# Minibinder design review: ribonuclease VapC

A tryptophan marks one end of the binding site on ribonuclease VapC from a Nitrososphaerota archaeon. Beyond it stretches a mostly helical surface of leucines, valines and methionines, bordered by charged side chains.

Target sequence: MKIFIDTSVLSDLKLPEVADEMVKRRLGADEFYLSAITHFQVLWGYSSAGLSAEKYERLLEVTEMGIAPVTRLDSEEAARMKPKRGDLLDALIAACVKRHDANIWTSDKDFLKFLPKARTRLV

Starting binder, 67 residues: MIERLRENIENFDPDKMDEVWDYAIEAVLTIEEEFGPDSPEAKEARALAMQIALLFGGENARRALAN

In silico complex, binder last:
């Protein structure tokens, strides 16, 4: 199973239930990803604060964290979803999740506009 | 080493990010060398270190935006 972590749930990774499940799934066959949009949001936070992201990027490398690019096909699919202006990034992320046949962990109910309940874990 | 990774997640302190990151990097590399990269120990270490990276990454972004 491929699982995308959305920006909205990053702080919830400290919760014991979420932390234990993530380890258990990773010890199995499940793979965790950030979309390139989520990766940008994290890096943008570092750059906006004037902080180096070097150690963060090193950790992603040594943990082999998957970062999924947003492709031309994702753009075309997201456009077909007809998102409103406030949902543009969600549609792009959802298209990326669909292309990987994946699930997403999020606290943003707006993903249900673009993905079925079966693919969306509301954390 | 695994136990300390878990403690660092449970006792999350954004003011200690650098030392927690340094430890997580060293722990993953040391465990992979000792047990092999495909070992259950290495898989657990990478999973815990990934949680550390994402947790502090998100917290750092939120703190930056608060200023």
């Amino acid at each position: 199973m491929k699982i995308f972590i959305d920006t909205s749930v990053l702080s919830d990774l400290k919760l014991p239930e979420v932390a234990d499940e993530m380890v258990k799934r990773r010890l199995g066959a499940d793979e965790f990803y950030l979309s390139a949009i989520t990766h940008f949001q994290v890096l943008w936070g570092y750059s906006s604060a004037g902080l180096s992201a070097e150690k963060y990027e090193r950790l992603l490398e040594v943990t082999e964290m998957g970062i999924a690019p947003v492709t031309r096909l994702d753009s075309e699919e997201a456009a077909r979803m007809k998102p409103k202006r406030g949902d543009l990034l969600d549609a792009l992320i959802a298209a990326c999740v669909k292309r990987h046949d994946a699930n997403i962990w999020t606290s943003d109910k707006d993903f249900l506009k673009f993905l079925p309940k079966a693919r969306t874990r509301l954390v | 080493m695994i136990e300390r990774l878990r403690e660092n997640i449970e006792n999350f302190d954004p003011d200690k990010m650098d030392e927690v990151w340094d430890y997580a990097i060293e722990a993953v590399l040391t465990i992979e060398e000792e047990f092999g990269p495909d070992s259950p120990e290495a898989k657990e270490a990478r999973a815990l270190a990934m949680q550390i990276a994402l947790l502090f990454g998100g917290e750092n972004a939120r703190r930056a935006l608060a200023n």

All structures and binding changes here were computed, not measured, and reflect how a structure prediction model rated each variant's interface.

At the start, the binder's third helix made most of the contacts, setting Met50, Ala53 and Leu54 against hydrophobic target residues and reaching target Trp44 with Leu65. Its second helix lay along target Lys55, Arg58 and Leu59. Each step made one replacement in the current lead, the best design up to that point.

Step 1. Met50→Ile altered a third-helix residue that nestled among target Met22, Arg26, Phe32, Thr63 and Met65. The predicted outcome was a loss of affinity, and methionine stayed. The model could not place this variant with confidence, so its contacts were unknown. A long, flexible side chain may have suited the pocket better than a shorter one branched near the backbone.

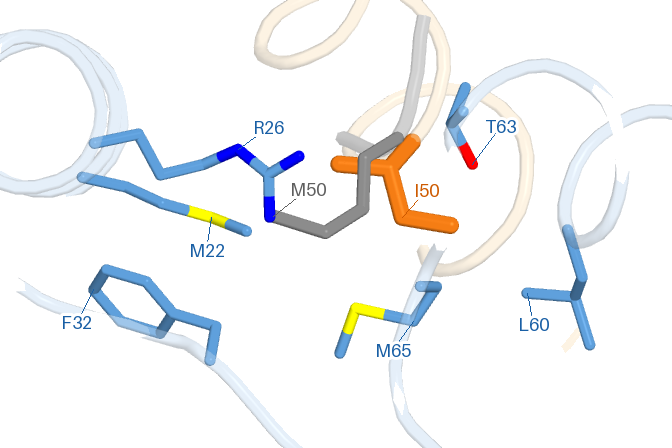
Met50→Ile among target Met22, Arg26, Phe32, Thr63 and Met65, with the old side chain gray, the new one orange and target residues blue. Throughout, dashed lines are the polar contacts of just the one model drawn; a bond that most other predictions lack is treated as absent in the text.

Step 2. Ala61→Tyr enlarged a residue late in the third helix that only grazed target Val42 and Gly45. It was expected to raise affinity and was carried forward. The tyrosine lay against target Thr7, Gln41 and Trp44 and formed a hydrogen bond with Gln41, while binder Ala64 also met Trp44. The ring probably covered surface that a methyl group could not reach, with a polar tip suited to this partly polar patch.

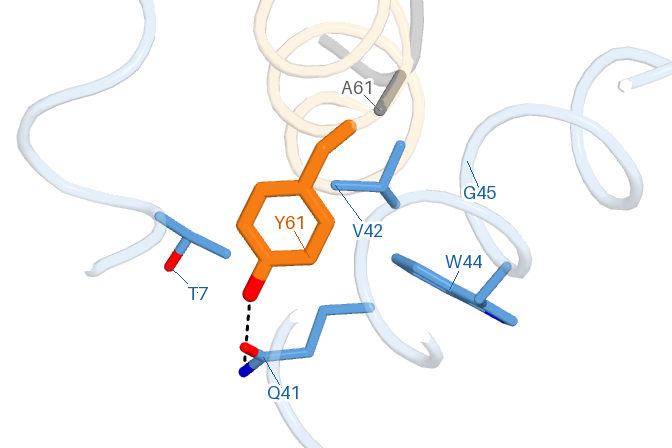
Ala61→Tyr beside target Thr7, Gln41, Val42, Trp44 and Gly45.

Step 3. Met17→Leu changed a second-helix residue with no consistent target contact. It was probably neutral for predicted binding and was not kept. Leucine found no lasting partner either, so the exchange of one hydrophobic side chain for another seemingly left the interface undisturbed.

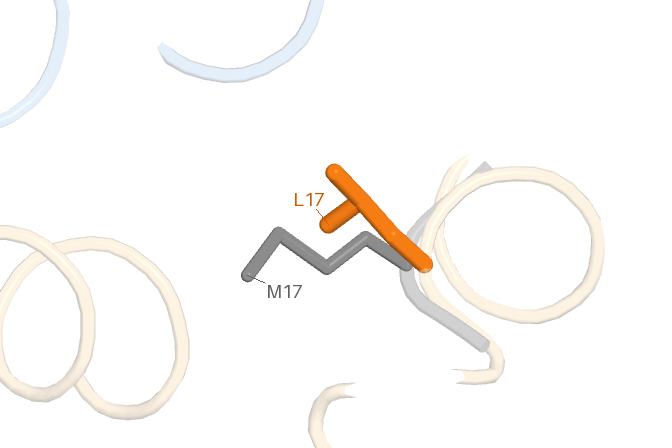
Met17→Leu, with no target residue near enough to be drawn.

Step 4. Ala49→Gly removed a third-helix methyl group that lightly brushed target Leu59 and Thr63. The model placed the variant far above the current lead, which it replaced. Glycine itself made just as little contact, but binder Leu29 now met target Val62, binder Ile52 met target Leu59, and binder Ala53 met target Leu60. Glycine usually costs helix stability, yet here the missing methyl may have let the surrounding side chains settle closer to the target.

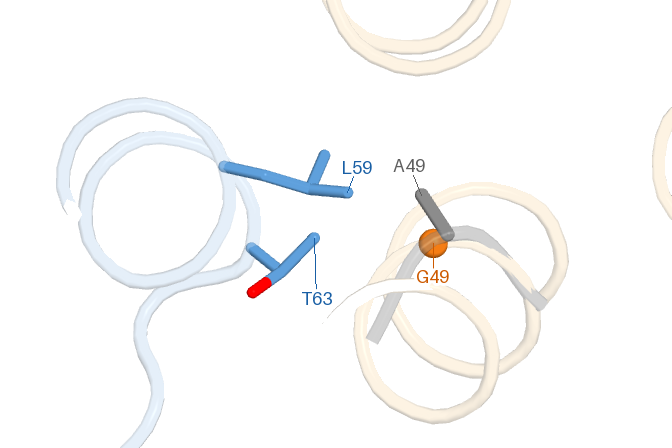
Ala49→Gly opposite target Leu59 and Thr63.

Step 5. Asn60→Val replaced a polar third-helix residue resting on target Tyr46. Had it been adopted, the target would have been held about as tightly, by prediction. Valine touched both Gly45 and Tyr46 of the target, and binder Ala64 also reached Gly45. These added contacts brought no evident benefit, which suggested a tolerant position.

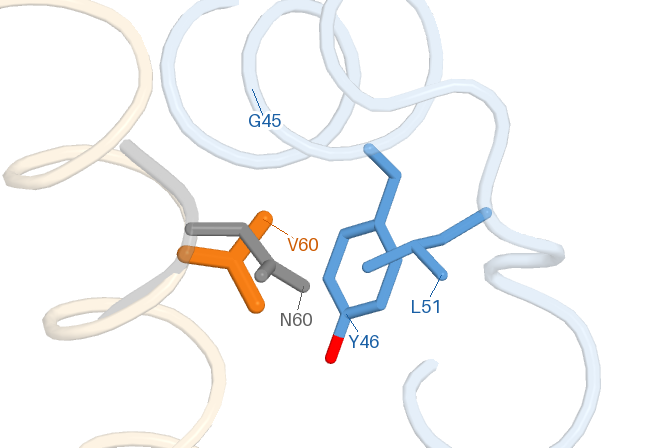
Asn60→Val near target Gly45, Tyr46 and Leu51.

Step 6. Leu29→Phe put an aromatic ring where the second helix leaned on target Val62. The prediction was a loss of affinity, so leucine remained. Phenylalanine still touched Val62, and the contacts did not explain the decline. The larger, stiffer ring may have fitted less comfortably between the helices.

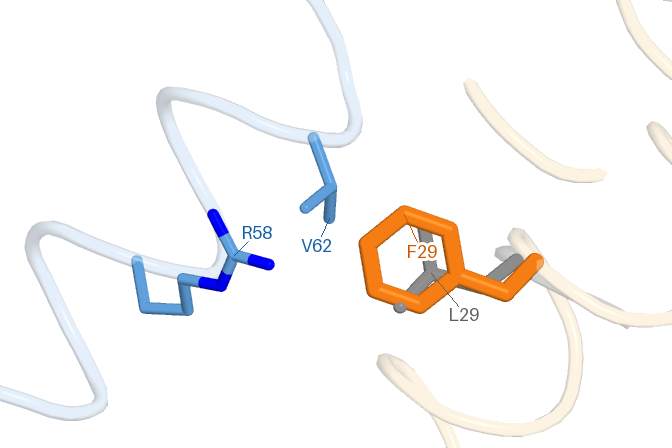
Leu29→Phe beside target Arg58 and Val62.

Step 7. Arg46→Leu removed a third-helix charge that lay against target Thr63 and Glu64, forming a salt bridge with the latter but sitting near the like-charged target Arg26. Affinity was expected to remain intact, and the lead was unchanged. Leucine touched all three residues; binder Lys43 gained contact with target Leu27, while binder Met50 lost target Arg26. Relief from repulsion may have offset the missing salt bridge.

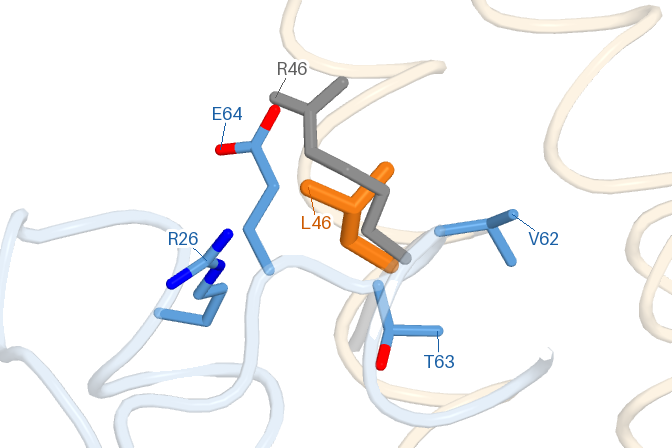
Arg46→Leu among target Arg26, Val62, Thr63 and Glu64.

Step 8. Lys43→Gln neutralized a residue early in the third helix that skimmed target Leu27. The model marked it as probably a neutral change, and it was set aside. Glutamine made fuller contact with Leu27, while binder Ala53 parted from target Leu60. The positive charge apparently contributed little here.

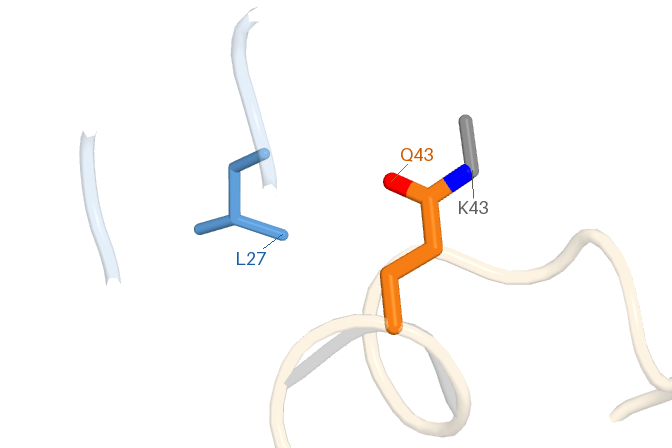
Lys43→Gln next to target Leu27.

Step 9. Leu29→His offered target Val62 a polar ring in place of the second-helix leucine that touched it. The prediction put it below the current lead, and it was dropped. Histidine kept the contact, so no lost partner accounted for the result. Together with phenylalanine, it suggested that flat rings, polar or not, matched this spot less well than a branched aliphatic chain.

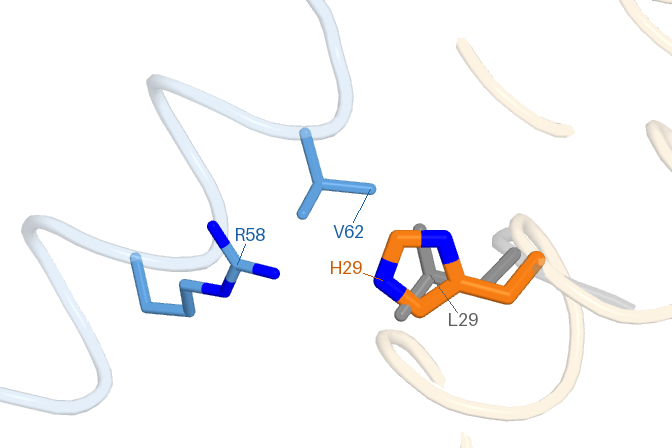
Leu29→His beside target Arg58 and Val62.

Step 10. Lys43→Asp reversed the charge of the residue just within reach of target Leu27. With this replacement, the target was predicted to be held about equally tightly, and lysine stayed. Aspartate rested on Leu27. Binder Arg6 gained a salt bridge with target Asp20, and binder Ile9 and Arg46 met target Lys14 and Arg26, respectively. Meanwhile, binder Met50 lost Arg26 and binder Ala53 lost target Leu60. Positive, neutral and negative residues had thus fared alike at position 43.

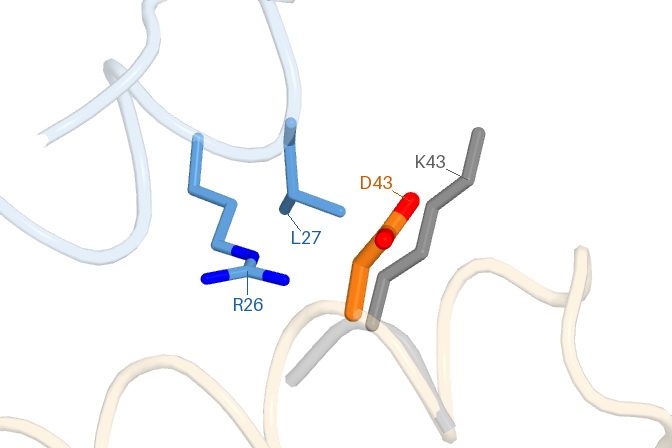
Lys43→Asp near target Arg26 and Leu27.

Step 11. Ala53→Val added bulk in the middle of the third helix, against target Tyr56, Leu59 and Leu60. The computed outcome was a loss of affinity, and alanine was retained. Valine kept those partners, but binder Met50 lost target Thr63. Binder Arg6 gained a salt bridge with target Asp20, and binder Lys43 met target Leu27. Two extra methyl groups may have wedged a close-fitting region apart, at a cost these outer contacts could not repay.

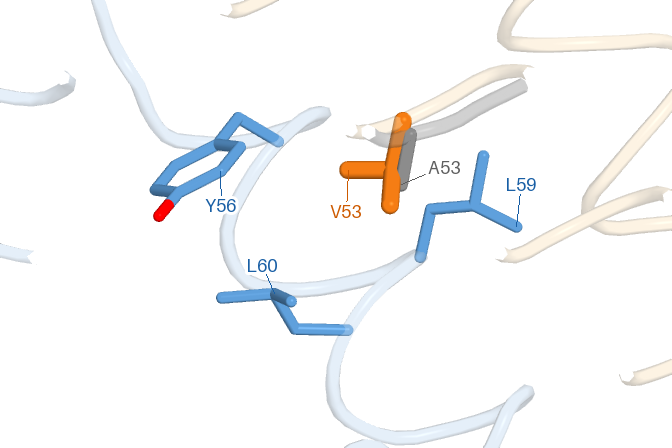
Ala53→Val against target Tyr56, Leu59 and Leu60.

Step 12. Pro40→Trp placed a large ring near the start of the third helix, where proline hardly reached target Leu27. It was expected to leave affinity much as it was and was not taken forward. Tryptophan did lie against Leu27, but a single contact at the rim probably buried too little surface to matter.

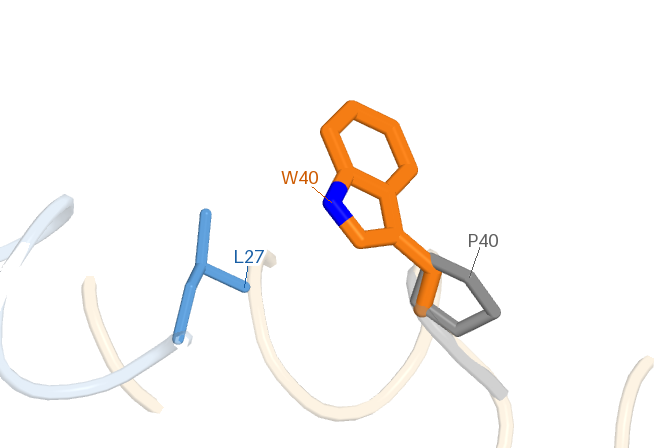
Pro40→Trp next to target Leu27.

Step 13. Glu32→Gln removed a second-helix negative charge close to target Glu64. The modelled variant was probably neither a better nor a worse binder, so glutamate stayed. Glutamine made only glancing contact with target Val62 and Glu64. The original repulsion may have been weak, as is common between charges exposed to water.

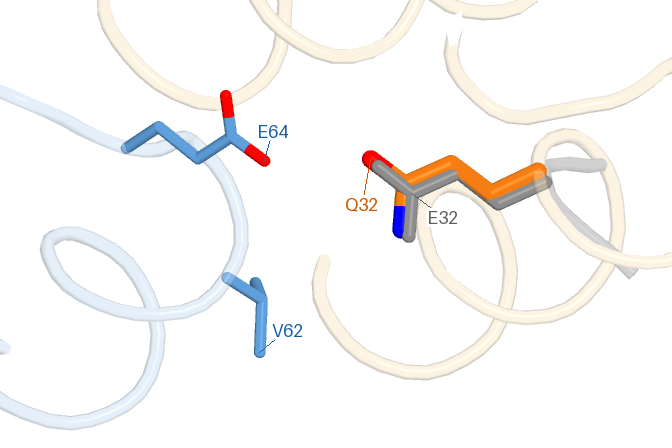
Glu32→Gln near target Val62 and Glu64.

Step 14. Ile25→Val shortened a second-helix side chain spanning target Lys55, Arg58 and Leu59. Adopting it would have left the predicted grip on the target about the same, and the lead stood. Valine retained only Leu59, suggesting that contact with the two flexible, charged side chains added little from this position.

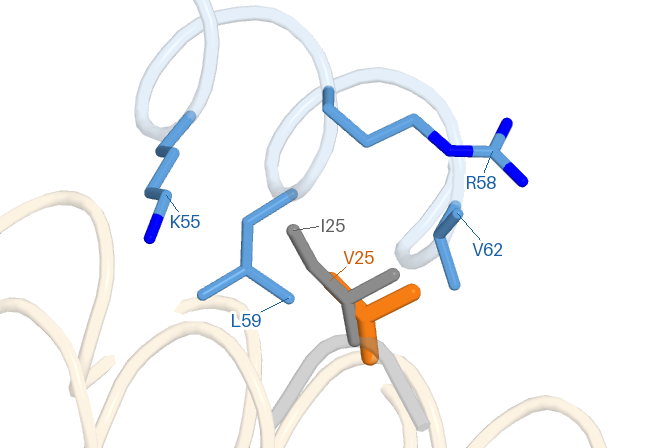
Ile25→Val facing target Lys55, Arg58, Leu59 and Val62.

Step 15. Ala24→Arg introduced a long, charged side chain where the second helix met target Leu59. Had it been adopted, the target would have been held far more weakly, according to the model. The binder took a different pose, in which arginine had no stable target partner. Most likely the original arrangement could not accommodate its bulk or its charge beside the hydrophobic leucine.

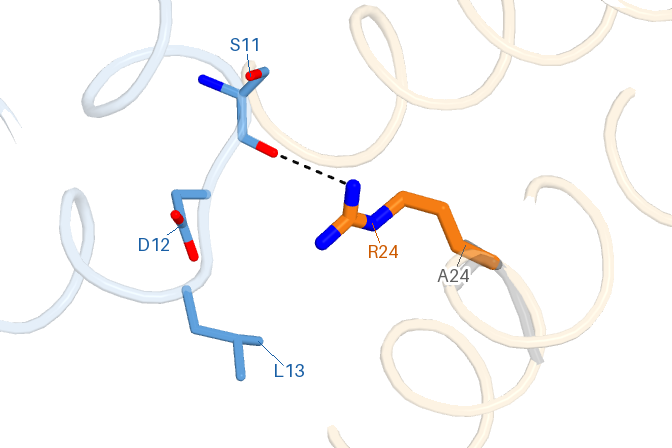
Ala24→Arg, with the old binder laid onto the new pose and target Ser11, Asp12 and Leu13 drawn.

Step 16. Trp21→Leu shrank a second-helix residue that, in the current lead, covered target Lys55, Tyr56 and Leu59. The predicted outcome was a gain of affinity, and the replacement was kept. Leucine touched only Lys55, but binder Met17 reached target Tyr46 and binder Asp22 settled against Lys55, while binder Ala53 lost target Leu60. The contacts did not fully explain the gain; removing the bulky ring may have let its neighbors approach the target.

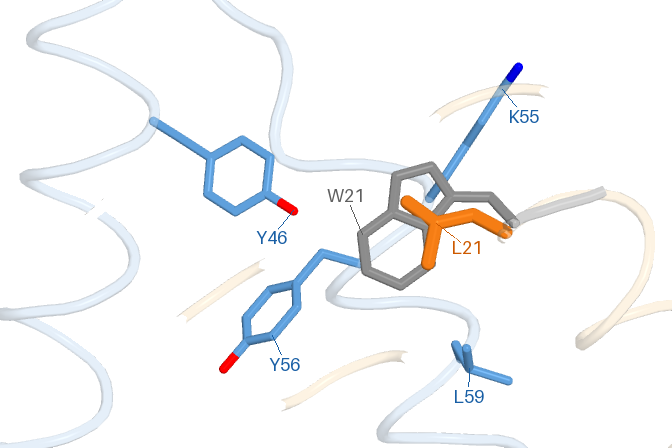
Trp21→Leu among target Tyr46, Lys55, Tyr56 and Leu59.

The best design overall carried Trp21→Leu/Ala49→Gly/Ala61→Tyr. It was predicted to bind far better than the starting design, and its interface was modelled with confidence.

Final binder: MIERLRENIENFDPDKMDEVLDYAIEAVLTIEEEFGPDSPEAKEARALGMQIALLFGGENYRRALAN

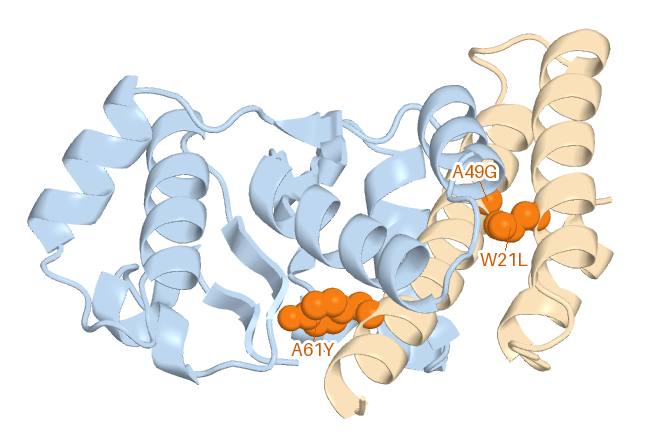
The final complex, with the target pale blue, the binder pale orange and the side chains that differ from the start as orange spheres.

The predictions favored a binder whose third helix sat close against the target's hydrophobic surface. Binder position 50 preferred methionine to isoleucine beside target Phe32, Thr63 and Met65, and position 61 preferred tyrosine to alanine beside target Thr7, Gln41 and Trp44. Binder Leu54 and Leu55 supplied further packing, Gln51 a hydrogen bond to the backbone of target Ala19, and Asp22 a salt bridge with target Lys55, although none of these four was varied.

Around target Leu59, the predictions generally favored modest size in the binder: glycine at 49, alanine at 24 and 53, leucine over tryptophan at 21, and either isoleucine or valine at 25. Leucine suited position 29, opposite target Val62. The choices to avoid were arginine at 24, branching near the backbone at 50 or 53, and the rings tried at 29. Changes of charge or hydrophobicity at binder positions 32, 40, 43, 46 and 60 made little predicted difference, so a close fit at the center appeared to matter more than charge at the edges.